# Design review: a helical minibinder for a DUF3240 protein

The target is a DUF3240 domain-containing protein from a Gammaproteobacteria bacterium.

Target sequence, possibly one domain of the protein: MSDTELTLLSLVVSPMIEDSLVDWLLARDEVPGFTSAAVNGHGSSAHSMSLAEQVSGRRRQVLFQLHLPALQAQSLVTALKRDFGDSGIHYWLVPLLACGHL

Starting binder, 86 residues: MTFEEFKEIFENGSAEELEAVAQSFIESQDPESIELLRKVVNFALARGVDPEPARRAGREILEKGRATPEAIEAFFEAIMAFRRAQ

Folding the sequences together gives this model.
Amino acid sequence: MSDTELTLLSLVVSPMIEDSLVDWLLARDEVPGFTSAAVNGHGSSAHSMSLAEQVSGRRRQVLFQLHLPALQAQSLVTALKRDFGDSGIHYWLVPLLACGHL
Amino acid sequence: MTFEEFKEIFENGSAEELEAVAQSFIESQDPESIELLRKVVNFALARGVDPEPARRAGREILEKGRATPEAIEAFFEAIMAFRRAQ
């Protein structure tokens, strides 16, 4: 596993924890910045949906994205598990081929 | 107390048990207790507990490393209100 490889961390979270997660991310020195977007979740986990969401078949969620070195991304996931355990956050990591500013 | 024990009290505990948990956090905010309280705040938010007192307690922990008794009391009152509405 390369310690110089940049990794995209994506987090899909309930809107109910969005502001807490923003506060948490902004308090961390290793977080270089992030973007967020309102998204609709489709599919499987009916037990976490409101009645209105169950009727519509979609769950309102927020997607957060940030990229940082692979070891720091792994460390951040460990910290998220510690502080946001059982909060319904779904995450994935993707190695980046390149990133930069134009 | 463990996070699993808290979850049982959150789901099934009496008002007296919830008040005792609040008092325990007010009286003891060593690093392990603060770690648990941080997790408890985010757990409750995810369940739909009133975000205002929960976020206030969480921000105090982030900014100052501890929560005031007033913030803890308001947060646990919000948990009890959430439970009554169920």

The site is rich in aspartate. One helical stretch of the target presents D19, S20, D23 and W24, while another presents R82, D83 and F84 before running into a loop at G85, D86 and S87. The starting binder meets the first stretch mainly with helix 4, and the second stretch and loop mainly with helix 3. Its helix 1 also reaches target D86.

All complexes here are modeled, and every binding outcome is a prediction drawn from them. Each mutant is made from, and compared with, the best design so far.

## L45→I/R55→L/R59→K

With L45→I/R55→L/R59→K, predicted affinity is far lower. In helix 4, R55 originally forms salt bridges with target D19 and D23, and R59 with D23. L45, in helix 3, only grazes target M16, I17 and S20. The mutant has no reliable docking. Lost charge pairing at position 55 is a plausible cause, though the swaps cannot be separated.

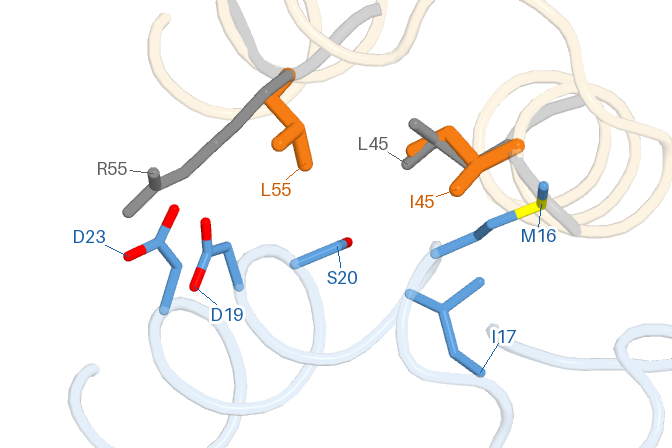
R55→L and L45→I are overlaid on the starting complex near target M16, I17, D19, S20 and D23, with old side chains gray, new ones orange and target residues blue. Only one of the repeated predictions is pictured each time, with dashes for its possible hydrogen bonds; the discussion ignores those that don't recur across predictions.

## R38→L

R38→L alone brings a large predicted loss. The arginine, in helix 3, lies against target D83 and pairs with its charge. Leucine cannot form that salt bridge, which may be why the model no longer places the binder with confidence.

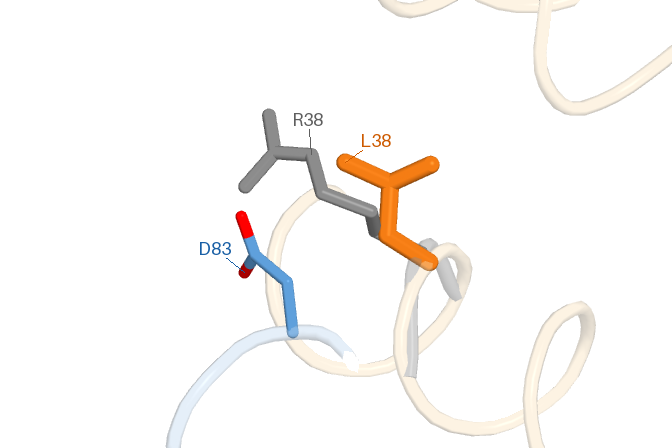
R38→L is overlaid on the starting complex beside target D83.

## F3→V/I34→K/N42→I

The F3→V/I34→K/N42→I mutant is much less likely to bind, by the model. N42, in helix 3, hydrogen-bonds to target S20 and the D83 backbone, rests on F84 and has a backbone hydrogen bond with S87. Binder F3 touches target D86, while binder I34 makes no lasting contact. No dependable complex emerges, perhaps because isoleucine lacks the hydrogen-bonding amide of asparagine.

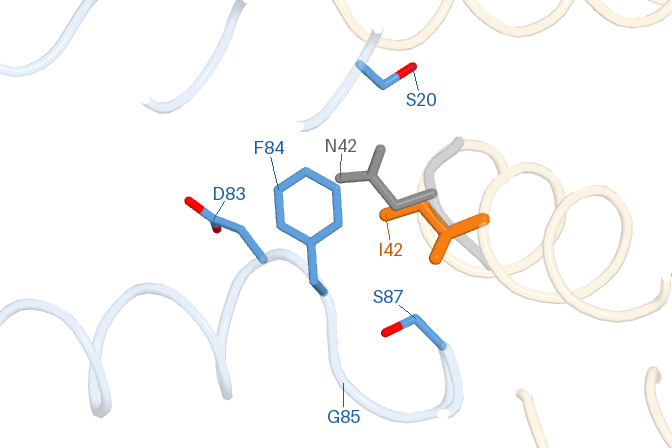
N42→I is shown among target S20, D83, F84 and S87.

## A46→F

A46→F is predicted to be strongly deleterious. This helix 3 alanine sits against target S87. A phenyl ring probably needs more room than the loop allows, although the mutant's placement is too uncertain to confirm a clash.

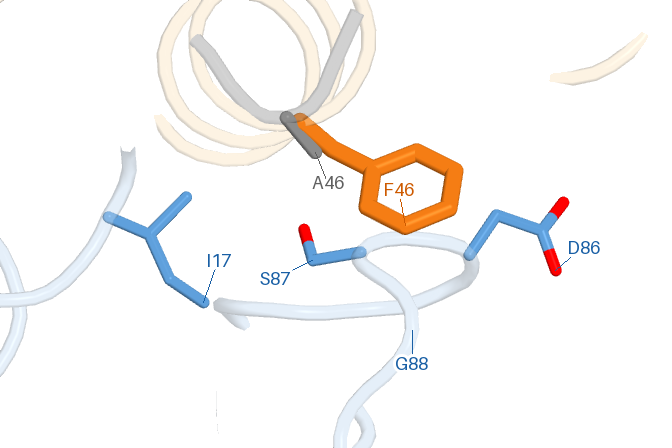
A46→F is superimposed on the starting complex near target I17, D86, S87 and G88.

## E35→L/R59→G/L62→E

Predicted affinity is much lower for E35→L/R59→G/L62→E. Beforehand, E35 in helix 3 leans on target R82, and L62 in helix 4 covers target D23 and W24. Glycine removes the side chain that bridges position 59 to D23 and tends to loosen helices, while glutamate at 62 would bring negative charge toward the same aspartate. Either could explain the lack of a settled binding mode.

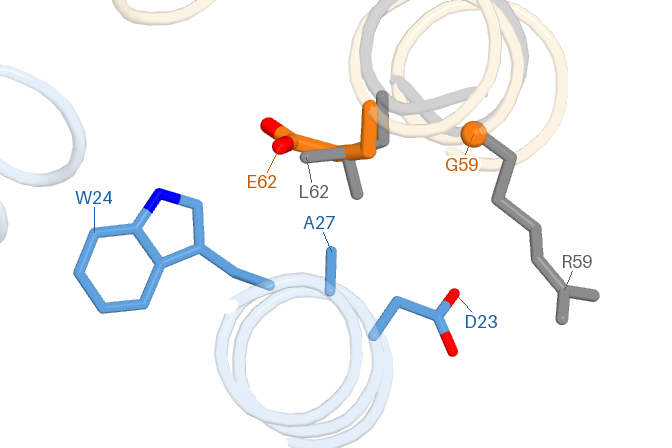
L62→E and R59→G appear with target D23, W24 and A27.

## R38→Q/N42→F/L62→E

R38→Q/N42→F/L62→E gives a large predicted loss. The swaps take away the positive partner of target D83, replace the amide bonded to target S20 with a bulky ring, and put an acid near target D23. Without a trustworthy complex, the share of each is unknown.

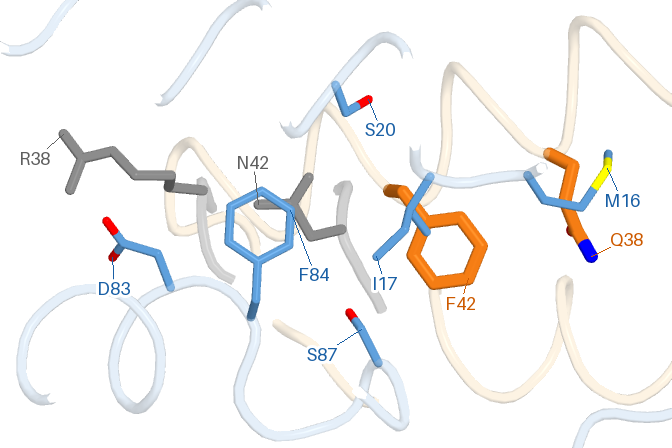
N42→F and R38→Q appear near target S20, D83, F84 and S87.

## R38→H/N42→V/R55→F

By the model, R38→H/N42→V/R55→F makes binding far less likely. Mostly neutral histidine and nonpolar phenylalanine replace the arginines that pair with target D83, D19 and D23, and valine cannot reproduce the side-chain hydrogen bonds of binder N42. This loss of polar partners plausibly accounts for the binder's uncertain placement. The starting design remains the best so far.

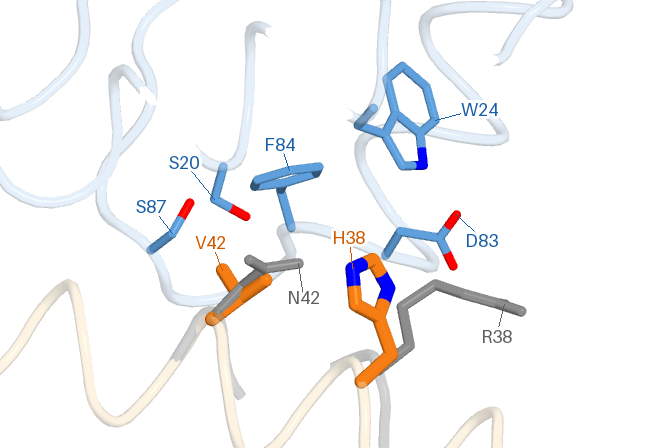
N42→V and R38→H are drawn with target S20, W24, D83, F84 and S87.

## K39→R/R47→Q/E63→R

Predicted affinity is higher with K39→R/R47→Q/E63→R, and all three swaps carry forward. In helix 3, K39 lies against target R82, whereas R39 forms a salt bridge with target D86. Binder Q47 gives up the hydrogen bond that R47 makes to the D86 backbone, and position 63 has no lasting contact before or after. Binder E35 also gains a salt bridge with target R82. The new charge pairs may outweigh the lost bond, but no single swap can take the credit.

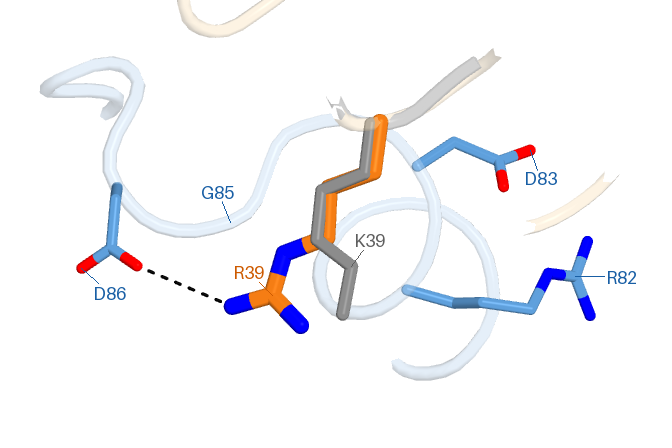
K39→R is shown with target R82, D83, G85 and D86.

## K7→L/E35→L/R59→S

K7→L/E35→L/R59→S is predicted to be deleterious and is dropped. Binder L35 still touches target R82 but loses the salt bridge, and S59 lacks the arginine's hold on target D23. In helix 1, position 7 loses a faint contact with target D86, and E4 is no longer close to that like charge. Any relief from repulsion seems too small to offset the missing bridges.

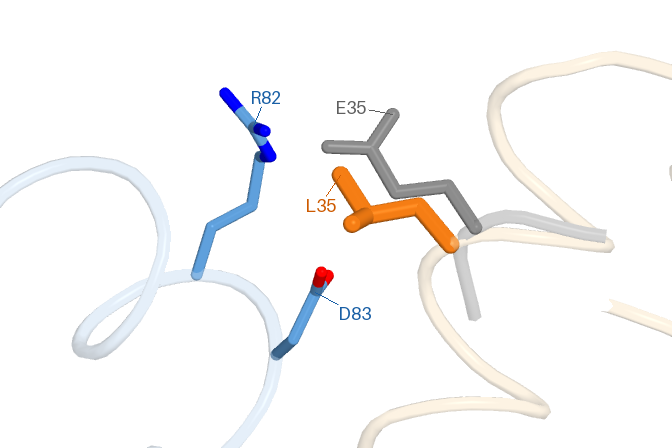
E35→L is shown beside target R82 and D83.

## R59→L

A large predicted loss follows R59→L. The arginine both lies against target D23 and pairs with its carboxylate, and with leucine the model finds no convincing fit. Because this swap is isolated, it suggests that hydrophobic bulk cannot replace the charge pair.

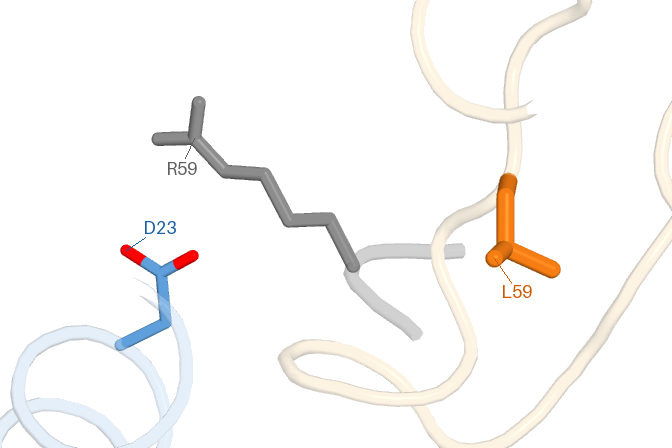
R59→L is overlaid on the earlier complex beside target D23.

## E4→D/R38→E/N42→L

The E4→D/R38→E/N42→L mutant has far lower predicted affinity. Position 4 stays acidic near target D86, position 38 now carries the same charge as its former partner, target D83, and position 42 loses its amide. No reliable complex results, possibly through a mix of repulsion and lost hydrogen bonds.

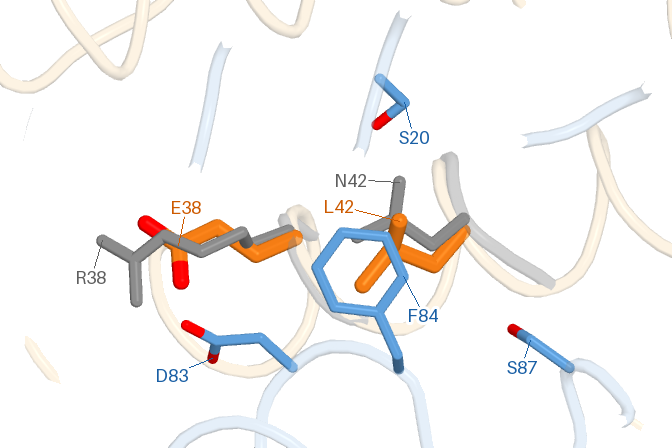
N42→L and R38→E are overlaid on the earlier complex near target S20, D83, F84 and S87.

## R38→L in the K39→R/R47→Q/E63→R background

This time R38→L is a predicted gain, and it is kept. Here R38 bridges to target D83 but also sits close to the positive target R82. Leucine stays against D83, shedding both the bridge and the repulsion, and binder R39 now settles onto D83 too.

The same swap is strongly deleterious in predictions for the starting design. One reading is that the bridge from R39 to target D86 now secures helix 3, making the charge at 38 dispensable.

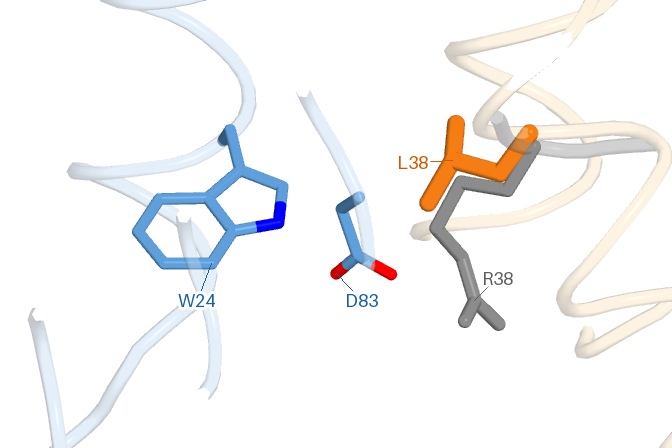
R38→L is shown with target W24 and D83.

## R39→K/F43→L/L45→I

R39→K/F43→L/L45→I leaves the design much less likely to bind, by the model. Binder R39 lies along target D83 and G85 and bridges to D86, which binder F43 also touches. L45 is peripheral. Shorter lysine and the missing ring may loosen the hold on the loop, but the mutant docks too uncertainly to tell.

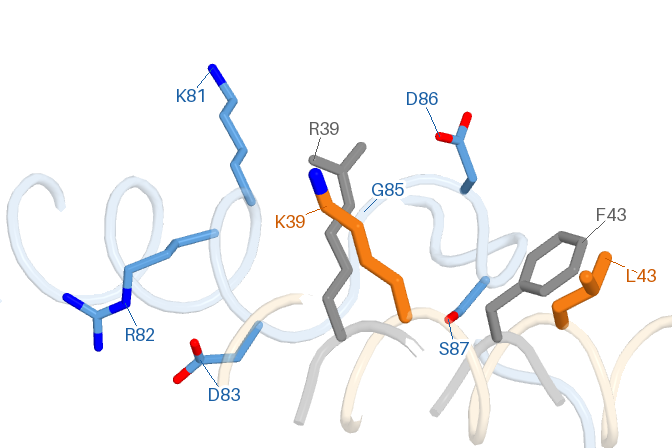
R39→K and F43→L are superimposed on the earlier complex near target R82, D83, G85 and D86.

## N42→K/A46→Q/R55→Y

N42→K/A46→Q/R55→Y is predicted to be highly deleterious. Longer side chains replace the asparagine and alanine that fit against target S87, and tyrosine offers no charge to target D19 and D23. Crowding and lost polar bonds could both explain why no clear binding mode appears.

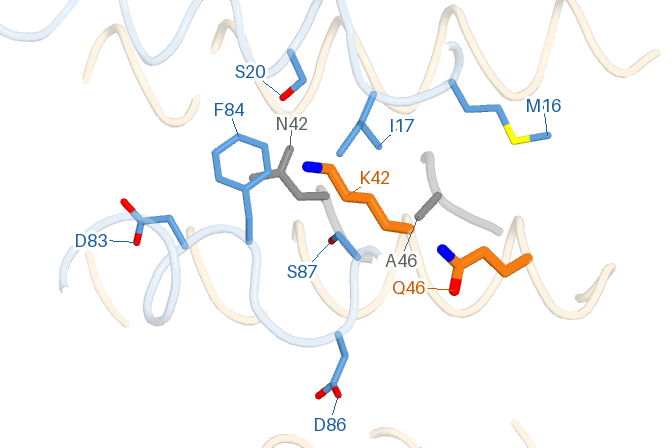
N42→K and A46→Q are overlaid on the earlier complex near target S20, D83, F84, D86 and S87.

## I79→V

I79→V is predicted to be roughly neutral and is not retained. Neither side chain at this helix 5 position steadily touches the target, so removing a methyl group probably matters little to the interface.

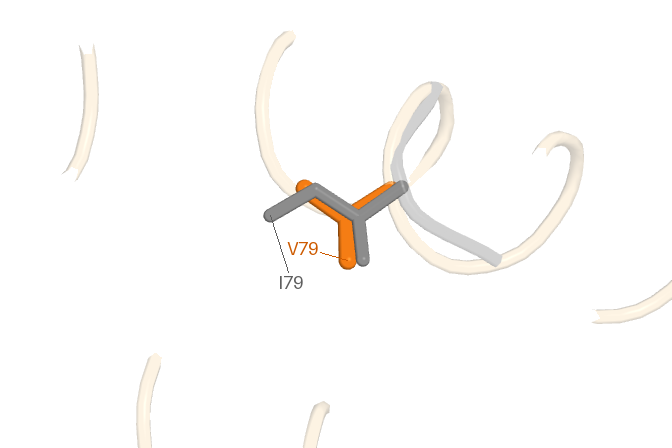
I79→V is shown with no target residue near enough to draw.

## P31→E/E35→R/V40→A

P31→E/E35→R/V40→A is predicted to be beneficial and becomes the best design so far. Of these helix 3 positions, only 35 steadily contacts the target. Glutamate there bridges to target R82, whereas arginine bridges to target D83 while still lying against R82 despite their like charges. Giving D83 a positive partner again may help, although indirect effects from the other swaps remain possible.

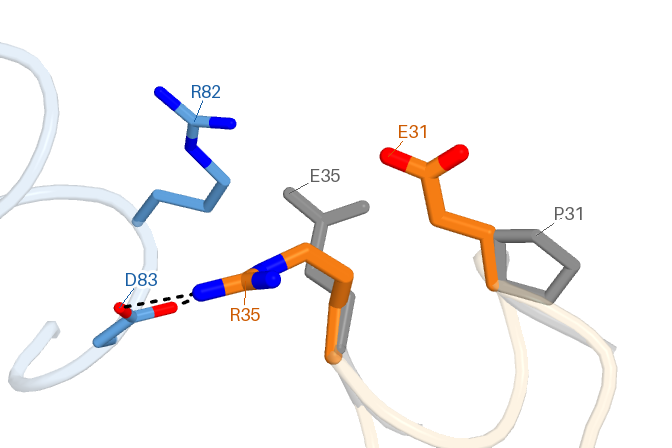
E35→R and P31→E are shown with target R82 and D83.

## R35→Y/R39→E/F43→L

For R35→Y/R39→E/F43→L, predicted affinity is far lower. Tyrosine cannot keep the salt bridge to target D83, glutamate would repel target D86, and leucine removes the ring resting on D86. The model cannot position this mutant reliably, so these causes are inferred.

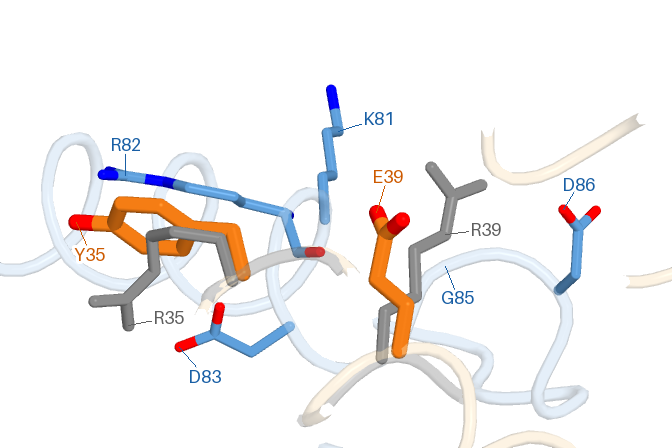
R39→E and R35→Y are overlaid on the earlier complex near target R82, D83, G85 and D86.

## The final design and what the target favors

The best design overall carries P31→E/E35→R/R38→L/K39→R/V40→A/R47→Q/E63→R, and its predicted affinity is far higher than that of the start.

Final sequence: MTFEEFKEIFENGSAEELEAVAQSFIESQDEESIRLLLRAVNFALAQGVDPEPARRAGREILRKGRATPEAIEAFFEAIMAFRRAQ

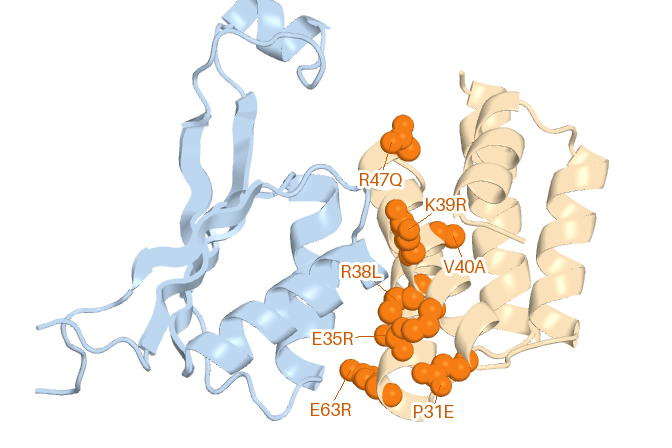
The final complex shows the target in pale blue and the binder in pale orange, with side chains changed from the start as orange spheres.

The predictions favor arginines facing the target's aspartates: binder R35 at D83, R39 at D86, R55 at D19 and D23, and R59 at D23. Only R59 is supported by an isolated swap. Between these groups, they favor a compact hydrogen-bonding asparagine at binder position 42, though it is never changed alone, and a small alanine at 46. Binder F3 and F43 supply nonpolar contact with target D86, as L62 does with target D23 and W24. Leucine at 38 is favored only once K39→R/R47→Q/E63→R is present.

The models argue against a bulky ring at 46 and against removing the charge at 59. Less directly, they disfavor hydrophobic replacements at 42 or 55 and acids at 38, 39 or 62, where the target is already negative.